# Interface mutations in a nanobody against a DUF2171 domain-containing protein

## The starting interface

The starting design was a 126-residue nanobody (VHH), modelled with its CDR2 and CDR3 loops against strands and adjoining loops of the target, a DUF2171 domain-containing protein from a Chloroflexota bacterium. All structures and binding effects described here were inferred by computation, not observed.

Target sequence: MTDLRAGWVVLGNDGRRLGSIREVSQNYVLVSTGPFSGDLHVPASAIANIEHELVHLNIATRDAESMGWEQPPRGEDVLESNEPDLHRHV

Starting design: QVQLVESGGGLVQAGGSLRLSCAASGRTSSIFLMGWFRQAQGKEREFVATIFWSSGFPYYTNSVKGRFTISRDDATNTVYLQMNSLKPEDTAIYYCAALSRSNINDVFAPEYYSYWGQGTQVTVSS

A model of the two together, with the target as the first chain:
Amino acid sequence: MTDLRAGWVVLGNDGRRLGSIREVSQNYVLVSTGPFSGDLHVPASAIANIEHELVHLNIATRDAESMGWEQPPRGEDVLESNEPDLHRHV
Amino acid sequence: QVQLVESGGGLVQAGGSLRLSCAASGRTSSIFLMGWFRQAQGKEREFVATIFWSSGFPYYTNSVKGRFTISRDDATNTVYLQMNSLKPEDTAIYYCAALSRSNINDVFAPEYYSYWGQGTQVTVSS
Repeated sequence: MTDLRAGWVVLGNDGRRLGSIREVSQNYVLVSTGPFSGDLHVPASAIANIEHELVHLNIATRDAESMGWEQPPRGEDVLESNEPDLHRHV
Repeated sequence: QVQLVESGGGLVQAGGSLRLSCAASGRTSSIFLMGWFRQAQGKEREFVATIFWSSGFPYYTNSVKGRFTISRDDATNTVYLQMNSLKPEDTAIYYCAALSRSNINDVFAPEYYSYWGQGTQVTVSS
């Protein structure tokens, strides 16, 4: 997911907005779902397609909130923190 | 700024097929997505299908999935709706719609589409 950026819209495959990217990580994107909702850690495996300023998911928005994405993906958050330096100050 | 012209509507028996076309003209470089809505007599306009212009990524309402296919031709700025296995409940005026902005909440909601065609009648007889 080489071109993802904060602020991009995330759509479920039911055509509805899930939210906007807050933060891009190596194996997930953090998605803000609204001012009164918690963020979701959307795994890279749930991304079906990417276009300019938009991400399409392979699941419906109505289902995304029941996938347990309130927590980061377990196996991708290793201790070394030697993920590529994702210092995205923009 | 963008004009949309539909064609291909008509009368067809149940189980039959039609292909609708929608040609865009004017400031077409600003189009972000194009699609189809339909309105049956006495009902509100409802989403059918849309396609994102740059990626070709499609969305369909559930009742048409597997029967309708939306596609685009970049060279002619035209969107097609191939309608197979038509049913009487598909009878409606079909409207082409386009959105030139990237601020998207719900691609199924007609209020977010900026440009509309005049409509083409599709009638499916039993």

Numbering runs sequentially along each chain, and residues belong to the binder unless assigned to the target.

In CDR2, Phe52 lay against target Leu11, Glu51, Leu54 and His56, and Phe57 against target Ala48, Asn49 and His56. Ser55 hydrogen-bonded to target Glu51, and Tyr59 to target His56 and the target Gly12 backbone. In CDR3, Ile104 met target Leu11 and Leu54, while Phe108 covered target Asp14 and Gly15. Asn105 and Val107 formed backbone-to-backbone hydrogen bonds with target Arg17 and Gly15, respectively.

## The CDR2 and CDR3 contact surfaces

Ser54Val, in CDR2, was predicted to destabilize the complex. Ser54 had only grazed target Glu51, yet the mutant could not be placed reliably on the target. A branched, nonpolar side chain may have suited this part of the loop poorly.

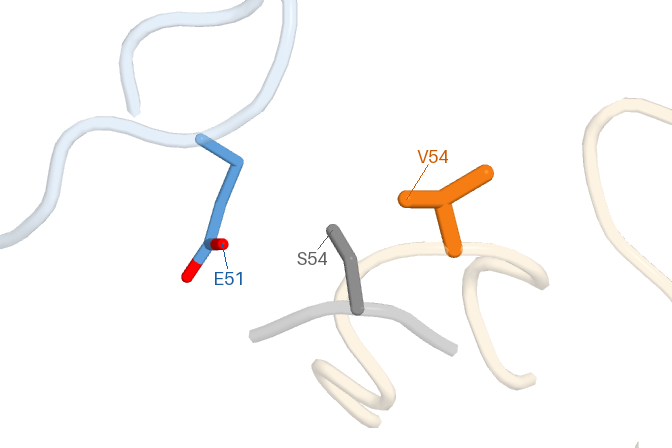
Ser54Val beside target Glu51, with the old side chain in gray, the new one in orange and the target in blue. In every panel, a dashed line is a polar contact in that particular model; a bond that most other predictions lack is treated as absent in the text.

Asp106Ser, Val107Glu and Phe108Asn, all in CDR3, made for a worse predicted binder. In the parent (the best design so far), these residues lined the target loop from Asp14 to Arg16; the mutant had no dependable pose. Glutamate near target Asp14 may have been repelled, although no mutation was tested alone.

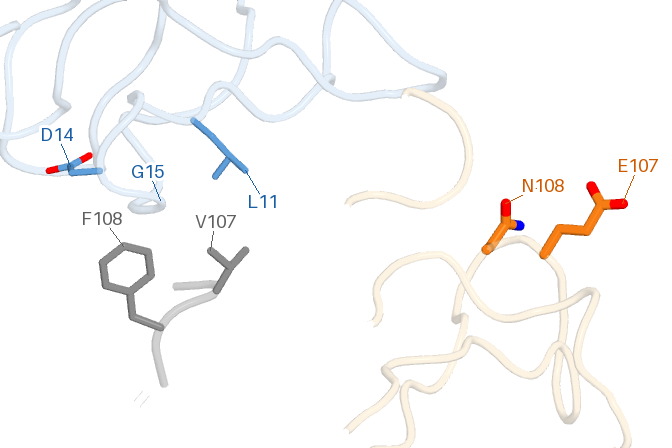
Phe108Asn and Val107Glu superposed on the parent's pose, with target Leu11, Asp14 and Gly15.

Between the parent and a mutant carrying Phe52His, Tyr59Phe and Asn105Asp, the better predicted binder was the parent. No convincing binding mode emerged for the mutant. Histidine put a more polar ring at a site facing target leucines, and phenylalanine lacked the hydrogen-bonding hydroxyl of Tyr59. Either could have contributed, as could the new charge at position 105.

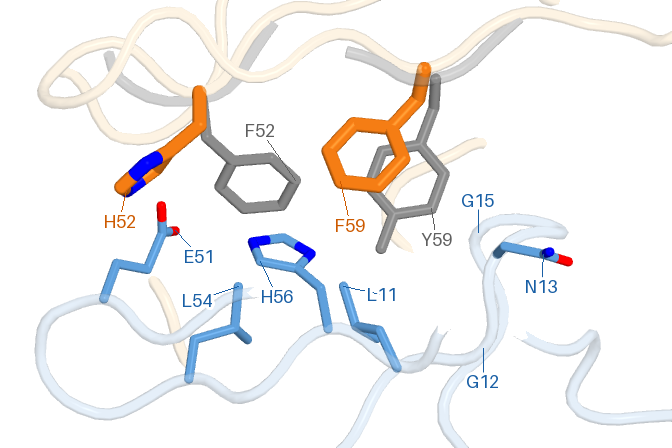
Tyr59Phe and Phe52His superposed on the parent's pose, with target residues including Leu11, Gly12, Leu54 and His56.

Binding after Phe52Tyr, Phe57Tyr and Phe108Arg was tentatively predicted to fall. All three phenylalanines had rested on the target, and the mutant's placement was uncertain. The added CDR2 hydroxyls may have been costly to bury against the target strands.

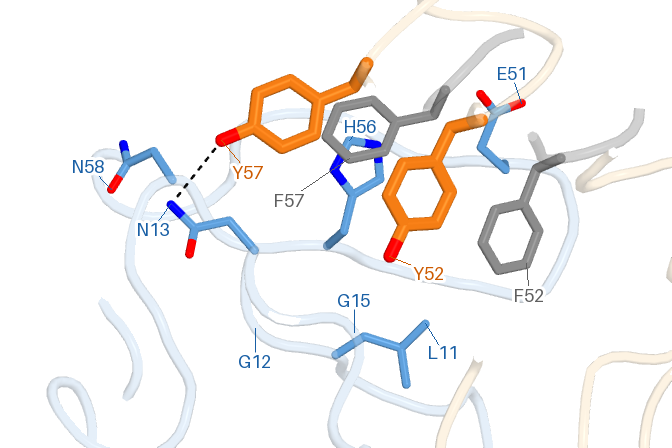
Phe52Tyr and Phe57Tyr among target residues including Leu11, Glu51, His56 and Asn58.

## CDR1 and the flanks of CDR3

With Phe32Leu, Phe108Arg and Tyr112Glu, binding was expected to be stronger than the parent's, and this mutant became the parent. Arg108 hydrogen-bonded to the backbone of target Asp14 and lay against target Arg16, despite their like charges. In CDR1, Leu32 lost the faint contacts of Phe32 with target Glu51 and His52, while position 112 had no persistent contact in either form. The new hydrogen bond offered a plausible explanation, but the three effects could not be separated.

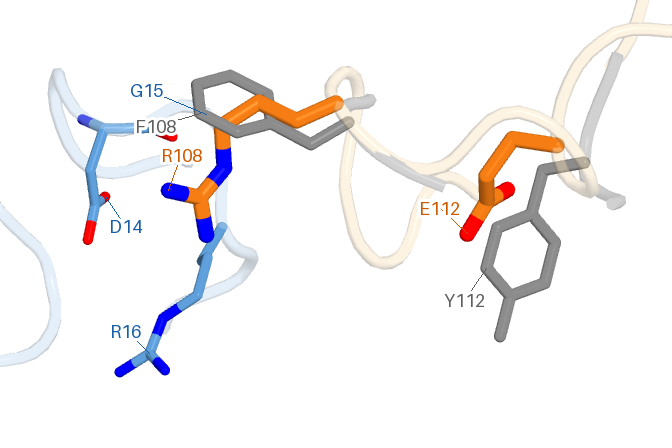
Phe108Arg and Tyr112Glu, with target Asp14, Gly15 and Arg16.

Leu99Glu, in CDR3, was predicted to stabilize the complex and was carried forward. Neither side chain held a lasting contact with the target. Elsewhere, the Ser54 backbone gained a hydrogen bond to target Glu51, while Ser55 stopped packing against that residue. The benefit was presumably indirect, by a route the contacts did not reveal.

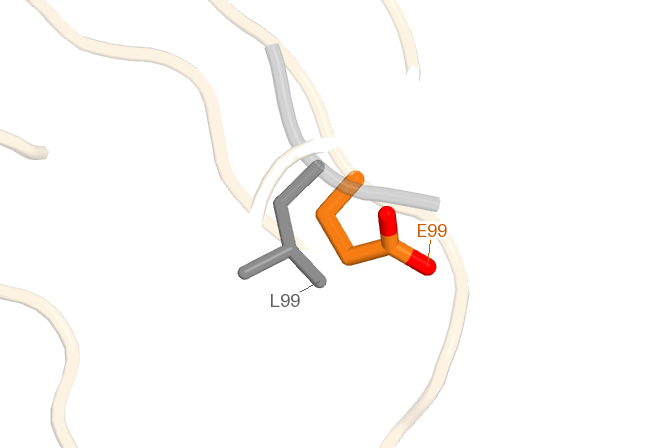
Leu99Glu, with no target residue near enough to be drawn.

## CDR1 and CDR2 along the target strands

Against the target, Phe52Trp with Phe57Ser made for a far worse predicted binder. The two phenylalanines had covered the strand surface around target His56, and without them no reliable pose was found. Tryptophan may have crowded one site, while serine may have left the other uncovered.

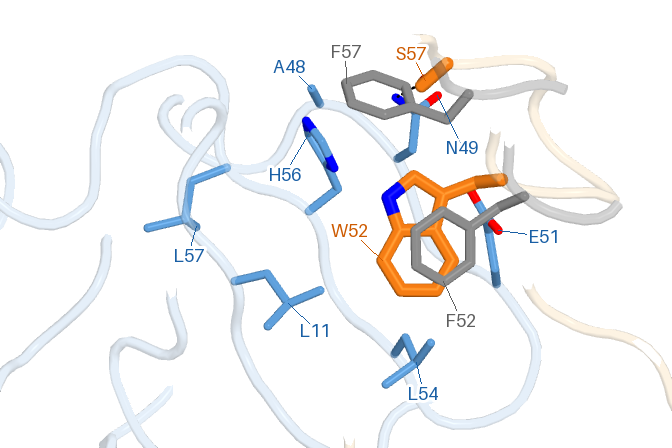
Phe52Trp and Phe57Ser, with target residues including Leu11, Ala48, Asn49, Leu54 and His56.

Of the parent and the mutant combining Leu32Phe with Ser54Gly, the better predicted binder was the mutant, which became the parent. Leu32 had by then settled against target Glu51; the restored phenylalanine also reached target His52 and Leu54. Gly54 kept the backbone hydrogen bond to target Glu51. Broader aromatic packing, greater backbone freedom or both could have accounted for the gain.

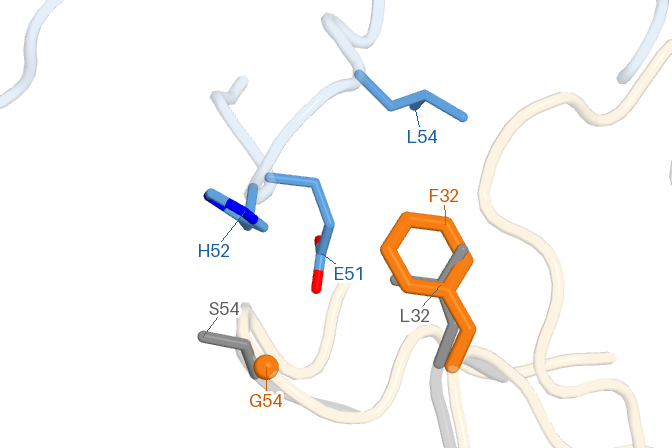
Leu32Phe and Ser54Gly beside target Glu51, His52 and Leu54.

After Tyr59Glu, predicted binding was greatly reduced. Tyr59 had lain across target Leu11, Asn13, Gly15 and His56 and hydrogen-bonded to the histidine, whereas the mutant could not be positioned with confidence. Glutamate probably failed to replace the ring's packing and brought an unwelcome charge near target Asp14.

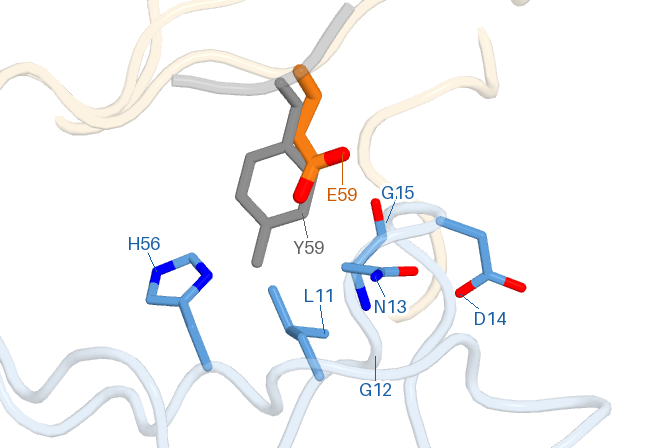
Tyr59Glu, with target Leu11 through Gly15 and His56.

## Around the target's Asn13 to Arg17 loop

The mutant with Tyr59His, Ile104Leu and Arg108Lys was expected to bind more weakly than the parent. His59 engaged only target Asn13, through packing and a hydrogen bond to its backbone. Lys108 merely brushed target Asp14, losing the hydrogen bond there, and Leu104 made light contacts much as Ile104 did in the parent. Gly54 also lost its bond to target Glu51, and Phe57 its contact with target Ala48, suggesting a wider loosening.

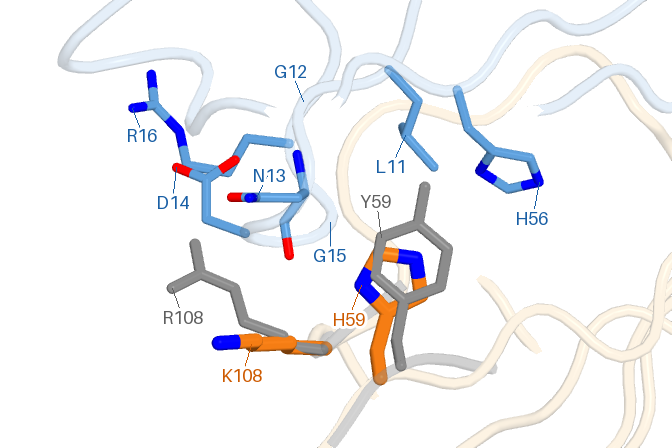
Tyr59His and Arg108Lys, with target residues including Asn13, Asp14, Arg16 and His56.

Ser100Asp with Val107Ile left the predicted stability of the complex about unchanged, and the parent was retained. Position 100 had no sustained contact before or after. Ile107 reproduced the packing and backbone hydrogen bond of valine with target Gly15, as might be expected of a similar branched side chain.

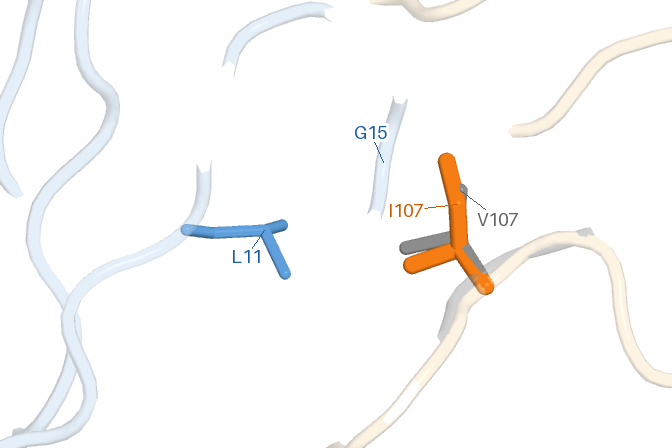
Val107Ile beside target Leu11 and Gly15.

Phe32Leu, Asn105Asp and Arg108Gln together gave a worse predicted binder. Asp105 kept the backbone bond to target Arg17 and added a salt bridge with it. However, Leu32 only skimmed target Glu51 and His52, and Gln108 kept the bond to target Asp14 but no longer lay against target Arg16. The lost packing may have outweighed any benefit from the charge pair.

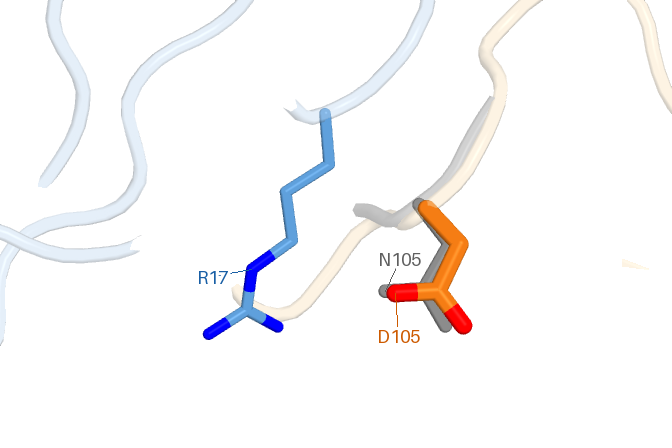
Asn105Asp beside target Arg17.

## The patch around target Leu54 and the interface rim

Between the parent and the Ile104Glu mutant, the parent was by far the better predicted binder. Ile104 had only lightly touched target Val9, Leu11, Arg17 and Leu54, yet the mutant had no trustworthy pose. A carboxylate among these mostly nonpolar neighbours probably carried a desolvation cost that target Arg17 could not offset.

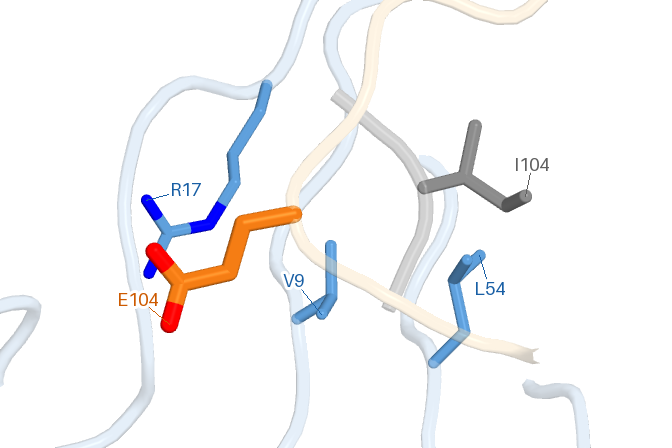
Ile104Glu superposed on the parent's pose, with target Val9, Arg17 and Leu54.

Binding after Phe52Trp, Ile104Thr and Arg108Lys was predicted to drop sharply, and the mutant's placement was unresolved. Both mutants containing Trp52 thus fared far worse, consistent with limited room beside target Leu11 and Leu54. Tryptophan was never tested alone, however, and the more polar Thr104 or the loss of Arg108 could also have mattered.

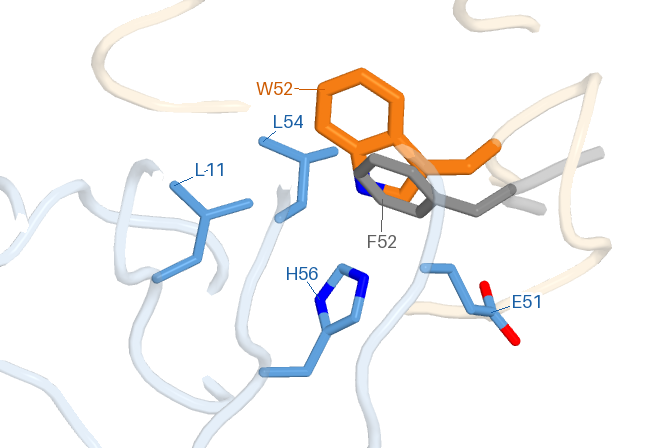
Phe52Trp among target Leu11, Glu51, Leu54 and His56.

For Phe32Ile, Gly54Ser and Ser102Ala combined, binding was expected to be weaker than the parent's. Ile32 lost the ring's packing against target Glu51, His52 and Leu54. In CDR3, Ala102 gave up the hydrogen bond between Ser102 and target Glu53. Ser54 preserved the backbone bond to target Glu51, so the contacts pointed more toward the other two mutations.

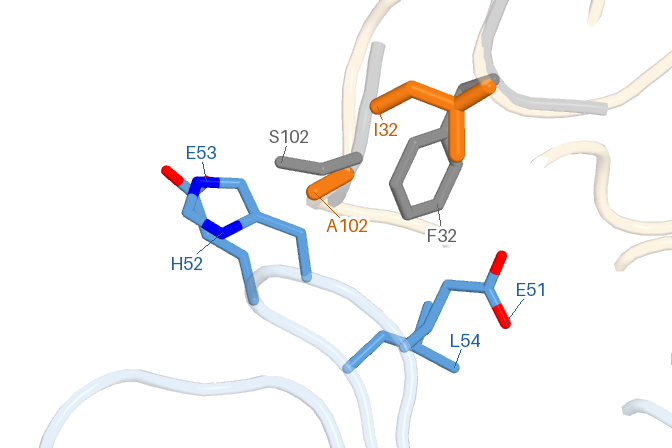
Ser102Ala and Phe32Ile, with target Glu51, His52, Glu53 and Leu54.

Glu111Asp, in CDR3, was predicted to leave the complex about as stable as before, and the parent was kept. Neither residue consistently reached the target, and the shorter side chain preserved the charge.

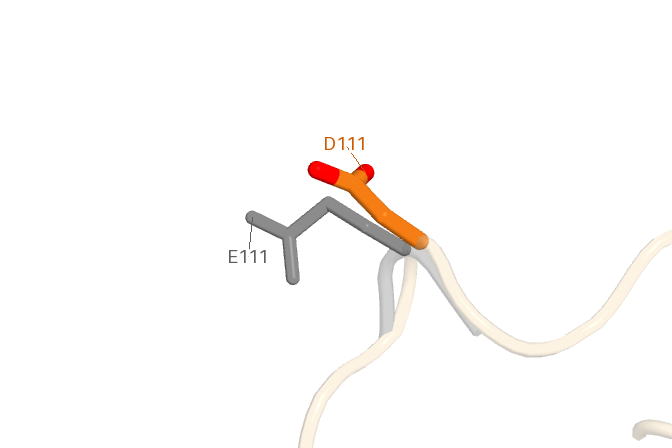
Glu111Asp, with no target residue within drawing range.

## The resulting interface

The best design carried Ser54Gly, Leu99Glu, Phe108Arg and Tyr112Glu, with Phe32 restored. It was predicted to bind far better than the starting design, through a confidently modelled interface.

Final design: QVQLVESGGGLVQAGGSLRLSCAASGRTSSIFLMGWFRQAQGKEREFVATIFWGSGFPYYTNSVKGRFTISRDDATNTVYLQMNSLKPEDTAIYYCAAESRSNINDVRAPEEYSYWGQGTQVTVSS

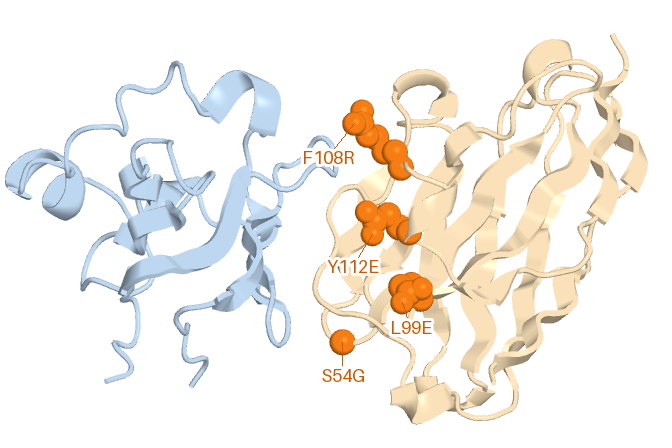
The whole final complex, with the target in pale blue, the binder in pale orange and side chains that differ from the start as orange spheres.

The predictions favored aromatic cover of the target surface around Leu11, Glu51, Leu54 and His56, supplied by phenylalanine at binder positions 32, 52 and 57 and tyrosine at 59. Small residues made the neighbouring hydrogen bonds: Gly54 and Ser55 with target Glu51, and Ser102 with target Glu53.

In CDR3, the predictions favored backbone pairing through positions 105 and 107, with valine or isoleucine at 107, nonpolar isoleucine at 104, and arginine at 108 reaching the target Asp14 backbone. Glutamate at 99 was favored despite having no steady contact.

The clearest things to avoid, each tested alone, were glutamate at 59 or 104 and valine at 54. Combined mutations argued less directly against enlarging the ring at 52, adding polarity at 52 or 57, and replacing Arg108 with lysine or glutamine.